The target is a hemerythrin-like domain-containing protein from Rhodospirillales.

Target sequence: MAFIQWDKSFSVGTTALDADHRRLIEILNRIYDSWQIDPSKVELDQLFDELLDYTDGHFNREESKLAARDYADLAAHHAQHERLREMVMAFRARHLAGNKPDALTEDMAKFLKTWLMDHILVEDMKYKSLFTAQP

Starting minibinder sequence: SLSPKERLRRLYARVAGDPEMRRLNAIALREFGSLERQYAAARRRRGSPAARARMRSLRRQMESLFRIFLRPAQEALERQRRAQ

The predicted pose of the binder on its target:
Amino acid sequence: MAFIQWDKSFSVGTTALDADHRRLIEILNRIYDSWQIDPSKVELDQLFDELLDYTDGHFNREESKLAARDYADLAAHHAQHERLREMVMAFRARHLAGNKPDALTEDMAKFLKTWLMDHILVEDMKYKSLFTAQP
Amino acid sequence: SLSPKERLRRLYARVAGDPEMRRLNAIALREFGSLERQYAAARRRRGSPAARARMRSLRRQMESLFRIFLRPAQEALERQRRAQ
């Protein structure tokens, strides 16, 4: 069973952002599975690089779409994004500095799972009507 | 008793001579502060099942965050003890 299972309850009303969320979930699932089955320093370094790169791209795309629609809580939403980015960067730096898969990988994956699911299902859902309100 | 944030703050004070530990402590304090504010906001709406679910999720995030920041500080303390 996948670490995180995307379904339609995660939809935020736009195909582009839903695809972004599914991609982030896929990357997290690969990090968790790599750790559980046979952790590799090289593979996990690559997966954390993908996570950081895709997170940056997704946050920029999401915030641009929200700004274009004058979303009232954009600043608070952006602040949540910046805090997560800082966490991922710090952990990635620790992982890169070591010679083996970092012992915190599982805890970080579990934190990111809960954070991402909560962020999508609670925070991102607040803007869903901006994309679905008009026929 | 002491909150996870305060326990970490006290632990990191013991390793504050290490610049990397100072950087990690700053990140931890900001993250716990943010999660605590979100928890307080959800608590004000605790009659809602969604708010209660949010509170549970935020507690789990704070538990994970505590473990994530505890280990580096413990490692730093152990290095200090070996140097004595």
């Amino acid at each position: 069973m996948a670490f995180i299972q995307w379904d339609k309850s995660f939809s935020v009303g736009t195909t582009a952002l839903d695809a972004d969320h599914r991609r982030l979930i896929e990357i997290l699932n690969r990090i968790y599975d790599s750790w559980q089955i046979d952790p590799s320093k090289v593979e996990l370094d690559q997966l954390f690089d993908e996570l950081l790169d895709y997170t940056d791209g997704h946050f920029n795309r999401e915030e641009s779409k929200l700004a274009a629609r004058d979303y009232a809580d954009l600043a608070a939403h952006h602040a949540q994004h910046e805090r997560l980015r800082e966490m991922v960067m710090a952990f990635r730096a620790r992982h890169l500095a070591g010679n083996k898969p970092d012992a915190l990988t599982e805890d970080m994956a579990k934190f990111l799972k809960t954070w991402l699911m909560d962020h999508i299902l609670v925070e991102d859902m607040k803007y869903k009507s901006l994309f679905t309100a008009q026929p | 008793s002491l909150s996870p944030k305060e326990r970490l703050r006290r632990l990191y004070a013991r390793v504050a001579g290490d610049p990397e530990m100072r950087r990690l402590n700053a990140i931890a304090l900001r993250e716990f502060g943010s999660l605590e504010r979100q928890y307080a906001a959800a608590r004000r709406r605790r009659g809602s099942p969604a708010a209660r679910a949010r509170m549970r999720s935020l507690r789990r995030q704070m538990e994970s965050l505590f473990r994530i920041f505890l280990r580096p500080a413990q490692e730093a303390l152990e290095r200090q003890r070996r140097a004595q």

All structures and binding changes described here are computed predictions, not measurements.

## Candidate 1: I27V+P72L

With I27V+P72L in place, predicted binding falls. The binder's V27 keeps the contact that I27 makes with target E86 and adds M87, while L72 trades proline's contact with target L104 for R94. Binder L24 and I68 also gain packing partners, so the contacts do not explain the decline. The starting sequence remains the working design.

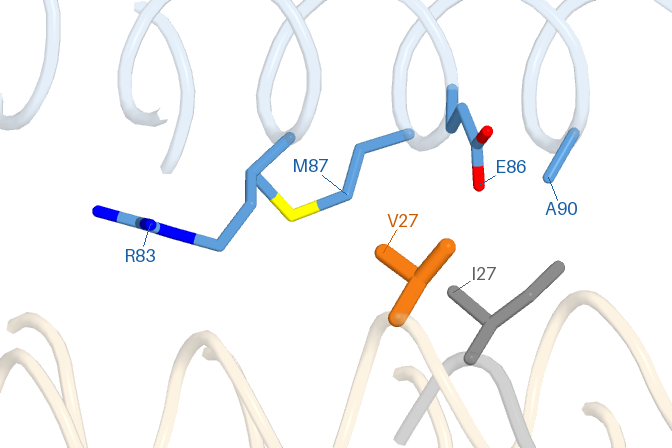
I27V near target R83, E86, M87 and A90, with the old side chain gray, the new one orange and target residues blue. The close-ups each come from a single predicted structure, whose polar contacts are dashed; the text follows the consensus of the predictions, so the two can differ.

## Candidate 2: I27V+P72W

The change is I27V+P72W, and the binder's modelled hold on the target is tighter. Where P72, on the binder's third helix, touches only target L104, W72 lies against A90, F91, R94 and M108. Binder V27 still rests on target E86.

This candidate differs from the previous one only at position 72, so tryptophan accounts for the gap between them. Its broad ring probably covers this largely nonpolar patch better than leucine can. Both mutations enter the working design, although the effect of I27V alone is unknown.

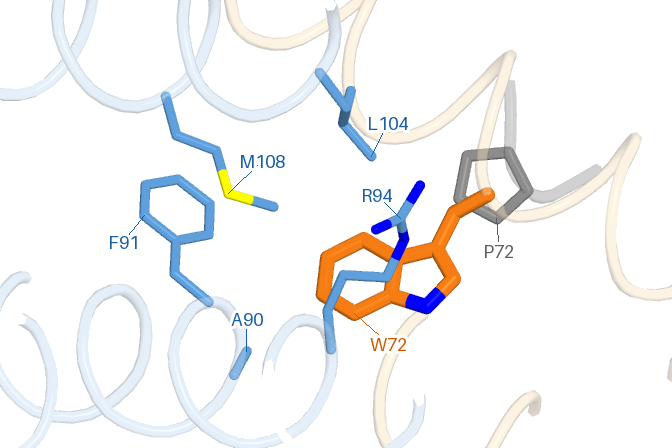
P72W with target A90, F91, R94, L104 and M108.

## Candidate 3: L65F

Following L65F, the binder is predicted to bind much more weakly. F65, on the third helix, meets the same target residues as leucine, M87 and F111. Nearby, however, binder F69 loses target M87 and binder W72 loses target A90. The larger, stiffer ring may prop the helix away from the surface at its neighbours' expense. The working design keeps L65.

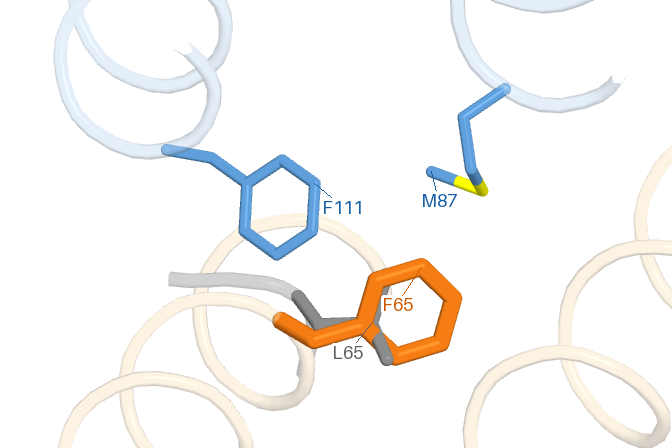
L65F beside target M87 and F111.

## Candidate 4: L65R

L65R greatly weakens predicted binding. The binder can no longer be placed reliably on the target, so arginine's contacts are unknown. The leucine it replaces sits against target M87 and F111, and a charge between those nonpolar groups would probably lose water without finding a partner. The mutation is dropped.

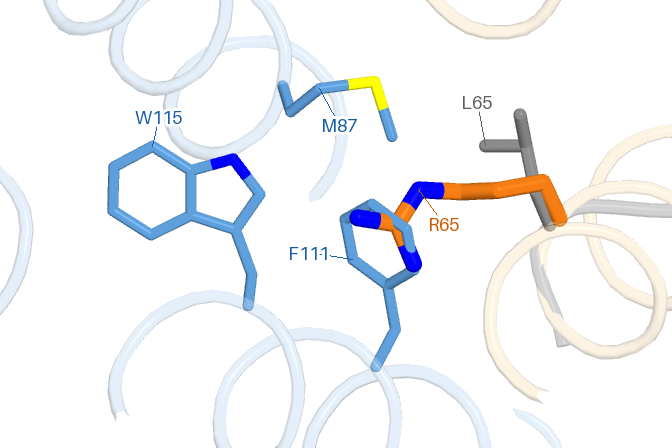
L65R laid onto the working design's pose, near target M87, F111 and W115.

## Candidate 5: E31Q

With E31Q in place, computed binding rises. E31, on the binder's second helix, forms a salt bridge with target R83 and touches M87 and F111. Q31 gives up the salt bridge and F111, but hydrogen bonds to the target's R83 backbone and to E86 while lying against R83 and M87.

An amide can donate hydrogen bonds, which a carboxylate cannot, and it brings no negative charge near target E86. That seems to outweigh the hydrogen bonds lost by binder S34 and Q61. E31Q joins the working design.

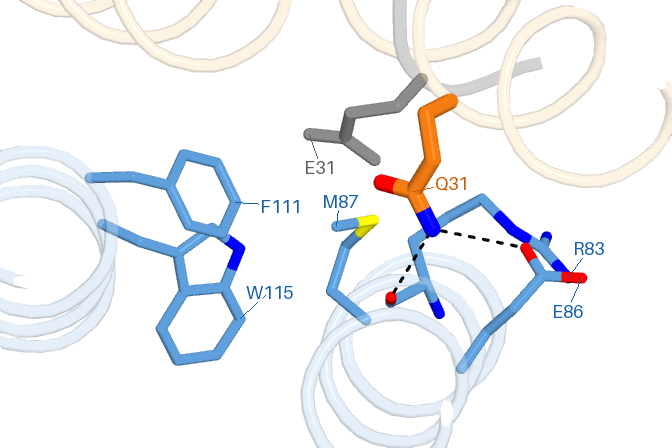
E31Q among target R83, E86, M87, F111 and W115.

## Candidate 6: I68L+F69W

The mutations are I68L+F69W, and the expected hold on the target is far looser. In the working design, binder I68 touches target F91, D107 and M108, and binder F69 touches target M87. No dependable arrangement emerges for the variant. Both replacements are hydrophobic, so altered branching or added bulk is a plausible cause, but the two cannot be separated. Neither is kept.

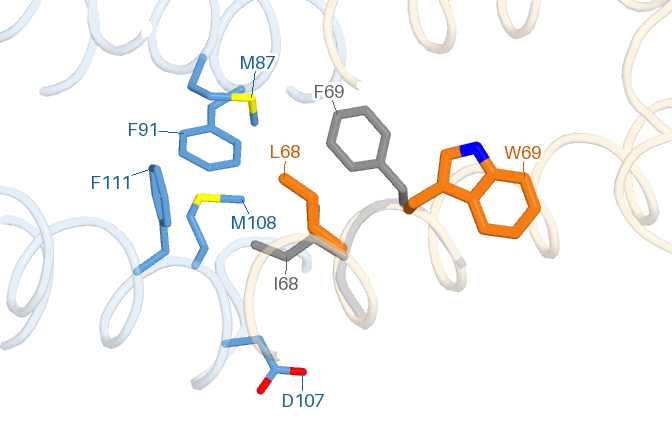
I68L+F69W laid onto the working design's pose, with target M87, F91, D107, M108 and F111.

## Candidate 7: Q31H+F69M

Following Q31H+F69M, the modelled binder binds far more weakly. H31 lies against target R83, M87 and F111, but lacks glutamine's hydrogen bonds to the R83 backbone and E86. Binder M69 makes no lasting contact, whereas F69 reaches target M87. Polar bonding on one helix and packing on the other disappear together, and either loss could be responsible. The working design is unchanged.

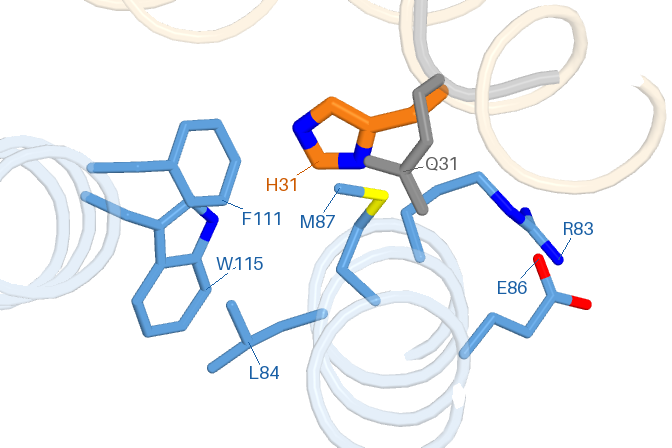
Q31H with target R83, L84, E86, M87, F111 and W115.

## Candidate 8: V27N

V27N sharply weakens computed binding. Valine, on the binder's second helix, rests against target E86, and with asparagine the complex is too uncertain to read. Although E86 is charged, its side chain has a nonpolar stem, which may suit valine better than a polar amide. Asparagine is also a poor helix former. V27 stays.

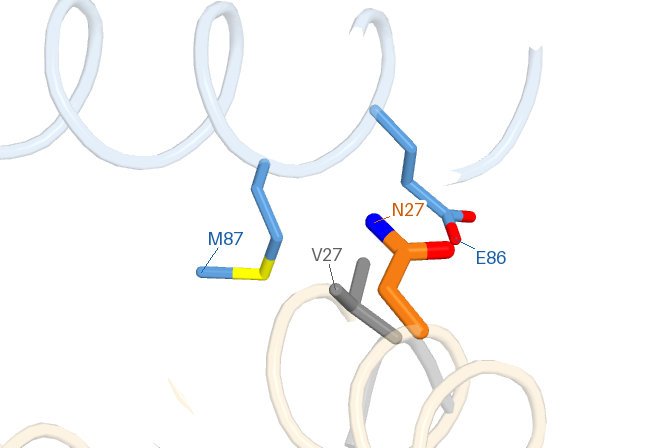
V27N laid onto the working design's pose, beside target E86 and M87.

## Candidate 9: Q38S+W72F

With Q38S+W72F in place, predicted binding falls steeply. Shortening binder Q38 to serine removes its contact with target Q80. Binder F72 keeps target R94 and picks up L104, but loses A90 and F91, both of which tryptophan covers. The smaller ring may span too little of this patch, though the paired mutation prevents a firm assignment. Both are discarded.

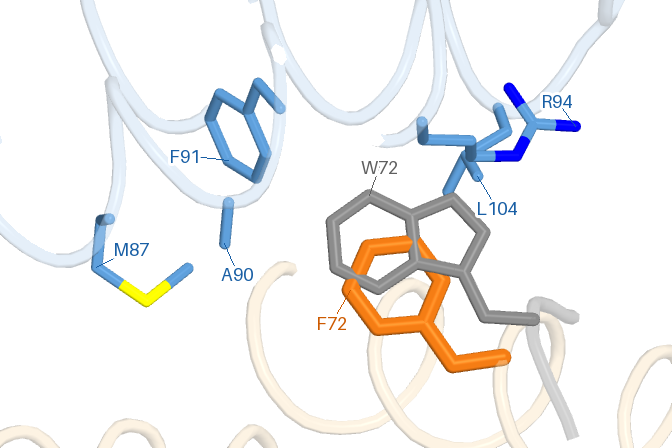
W72F with target M87, A90, F91, R94 and L104.

## Candidate 10: E75Y

The change is E75Y, and the binder's predicted grip is much looser. E75, on the binder's third helix, forms a salt bridge with target R94, the same arginine that binder W72 lies against. The variant has no trustworthy placement. Tyrosine is neutral and bulky, so losing the charge pair is a likely cost, perhaps along with crowding. The working design retains E75.

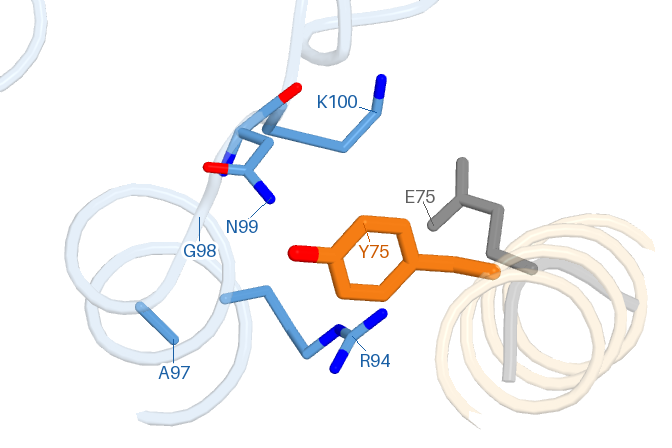
E75Y laid onto the working design's pose, near target R94, A97, G98, N99 and K100.

## Candidate 11: L24Y+R71H

Following L24Y+R71H, the binder is expected to bind much more weakly. In the working design, L24 on the second helix touches target R94, and R71 on the third touches target T105. Neither Y24 nor H71 holds a consistent contact, and the binder shifts on the target. Either added bulk or lost reach and charge could prompt that movement. Neither mutation is carried forward.

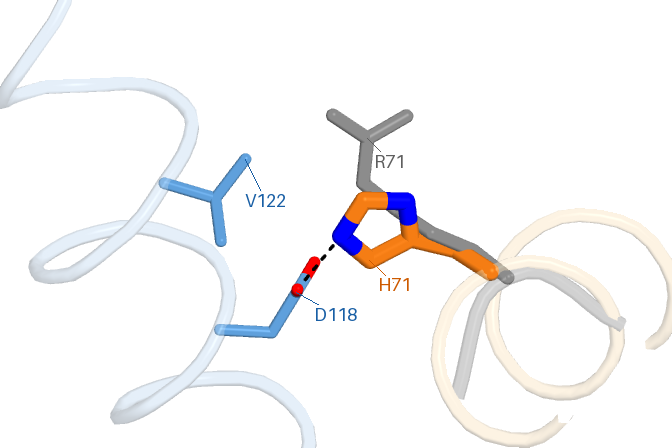
R71H with the earlier binder laid onto the new pose, near target D118 and V122.

## Candidate 12: Q31K+M62L

Q31K+M62L severely weakens modelled binding, leaving no reliable picture of the new contacts. Binder M62 has no regular target partner, whereas Q31 hydrogen bonds to the target's R83 backbone and E86. Lysine would replace that amide with a positive charge beside R83, making it the more obvious suspect, but M62L could also disturb the binder's own fold. The pair is set aside.

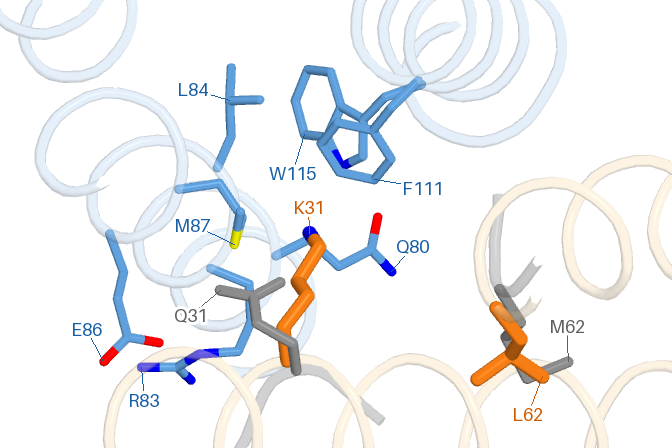
Q31K+M62L laid onto the working design's pose, with target residues including R83, E86, M87 and F111.

## Candidate 13: V27K+W72F

With V27K+W72F in place, computed binding drops sharply. Binder V27 ordinarily meets target E86, and binder W72 covers target A90, F91 and R94, but the variant settles into no convincing position. Any attraction between the new lysine and E86 is evidently not enough. W72F again accompanies a large loss, and again its share is uncertain. The working design stands.

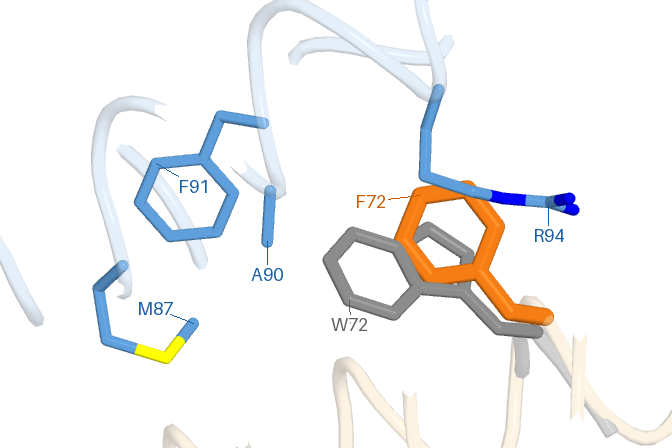
W72F laid onto the working design's pose, beside target M87, A90, F91 and R94.

## Candidate 14: I68W

The mutation is I68W, and the modelled hold on the target is looser. Binder I68 fits against target F91, D107 and M108. With tryptophan the binder docks differently, and W68 instead touches target M117 and L121 and hydrogen bonds to D118. The original site probably lacks room for the ring, so these contacts replace the old fit without adding to it. I68 is retained.

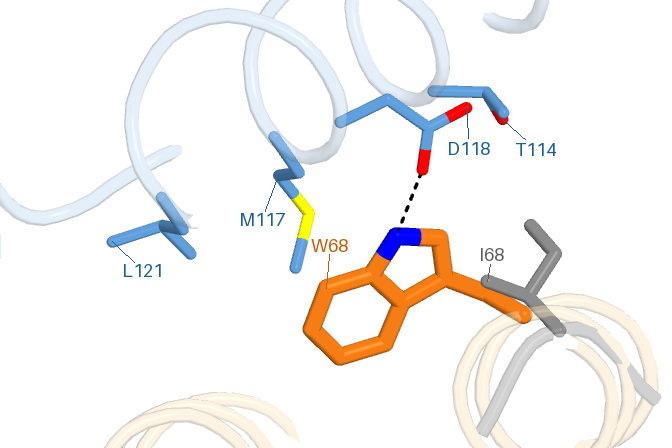
I68W with the earlier binder laid onto the new pose, near target T114, M117, D118 and L121.

## Candidate 15: Q38G+R54I

Following Q38G+R54I, the binder is predicted to bind more strongly. G38 loses glutamine's contact with target Q80. On the third helix, I54 gives up arginine's salt bridges with target D118 and E123 and lies against E123 and K126. Meanwhile, binder S34 gains hydrogen bonds to target R83, binder L35 meets the same arginine, and binder R30 no longer holds a like charge close to it.

A better seating of the second helix may compensate for the lost salt bridges, but neither mutation can be credited alone. Losing target Q80 is tolerated here, which adds to the suspicion of W72F in candidate 9. Both mutations enter the working design.

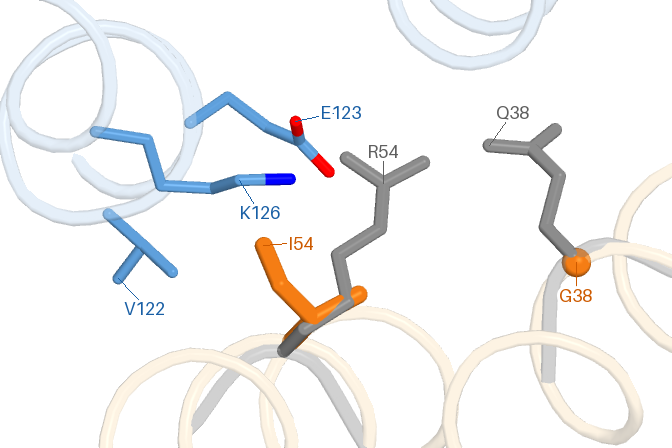
Q38G+R54I with the earlier binder laid onto the new pose, showing target V122, E123 and K126.

## Candidate 16: R67N+E75L

R67N+E75L greatly weakens predicted binding, and the variant's placement is unresolved. Binder R67 only grazes target D107, while binder E75 pairs with target R94 and touches L104. Leucine would remove a negative charge near target D102, but also the salt bridge. That loss fits the E75Y result, although asparagine within the helix may contribute. Neither mutation is adopted.

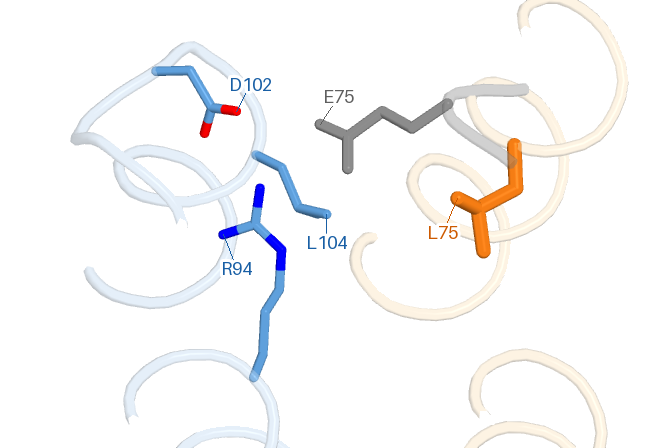
E75L laid onto the working design's pose, with target R94, D102 and L104.

## Candidate 17: I68N

With I68N in place, expected binding falls heavily. Binder I68 now nestles among target F91, L104, D107, M108 and F111, whereas the asparagine variant yields no credible complex. The two side chains are similar in size, so the likely penalty is burying a polar amide in mostly hydrophobic surroundings. The working design keeps I68.

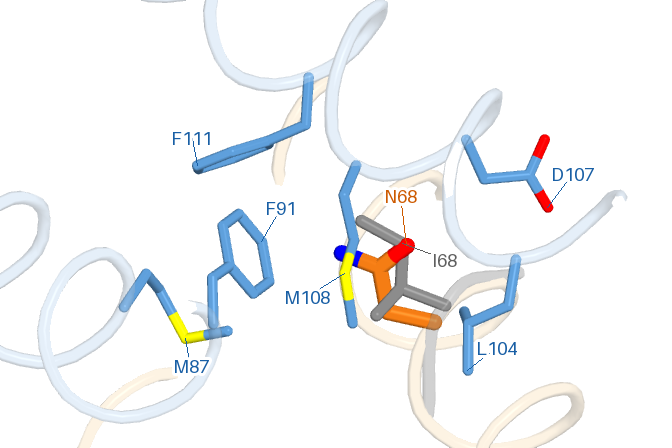
I68N laid onto the working design's pose, among target M87, F91, L104, D107, M108 and F111.

## What the target wants

The best design carries I27V+E31Q+Q38G+R54I+P72W. It is predicted to bind far better than the starting binder, with a confidently modelled interface.

Final sequence: SLSPKERLRRLYARVAGDPEMRRLNAVALRQFGSLERGYAAARRRRGSPAARAIMRSLRRQMESLFRIFLRWAQEALERQRRAQ

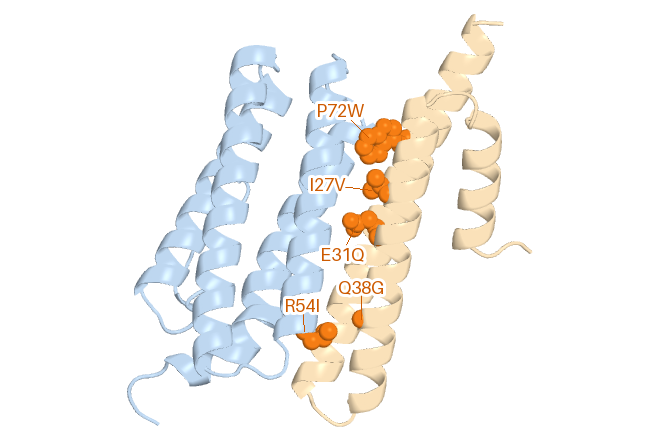
The final complex, with the target pale blue, the binder pale orange and the side chains that differ from the start as orange spheres.

The predictions favor a closely fitted hydrophobic face on the binder's third helix, where L65, I68, F69 and W72 together cover target M87, A90, F91, L104, M108 and F111. Position 72 suits a broad tryptophan ring. Positions 65 and 68 do best with medium aliphatic side chains, and both the aromatic and the polar replacements tried there lower predicted binding.

Around that core, the predictions favor specific polar partners: glutamate at binder position 75 for target R94, and glutamine at binder position 31 for the target's R83 backbone and E86. Binder R30 and S34 add bonds to target E86 and R83 respectively, and a small nonpolar residue suits binder position 27. Binder G38 and I54 are supported only as a pair.

The changes to avoid, on these predictions, are extra bulk or polarity at binder positions 65 and 68, asparagine at 27 and removal of the acid at 75. Shrinking the binder's W72 or replacing its Q31 or F69 also looks unfavorable, though that evidence comes from paired mutations.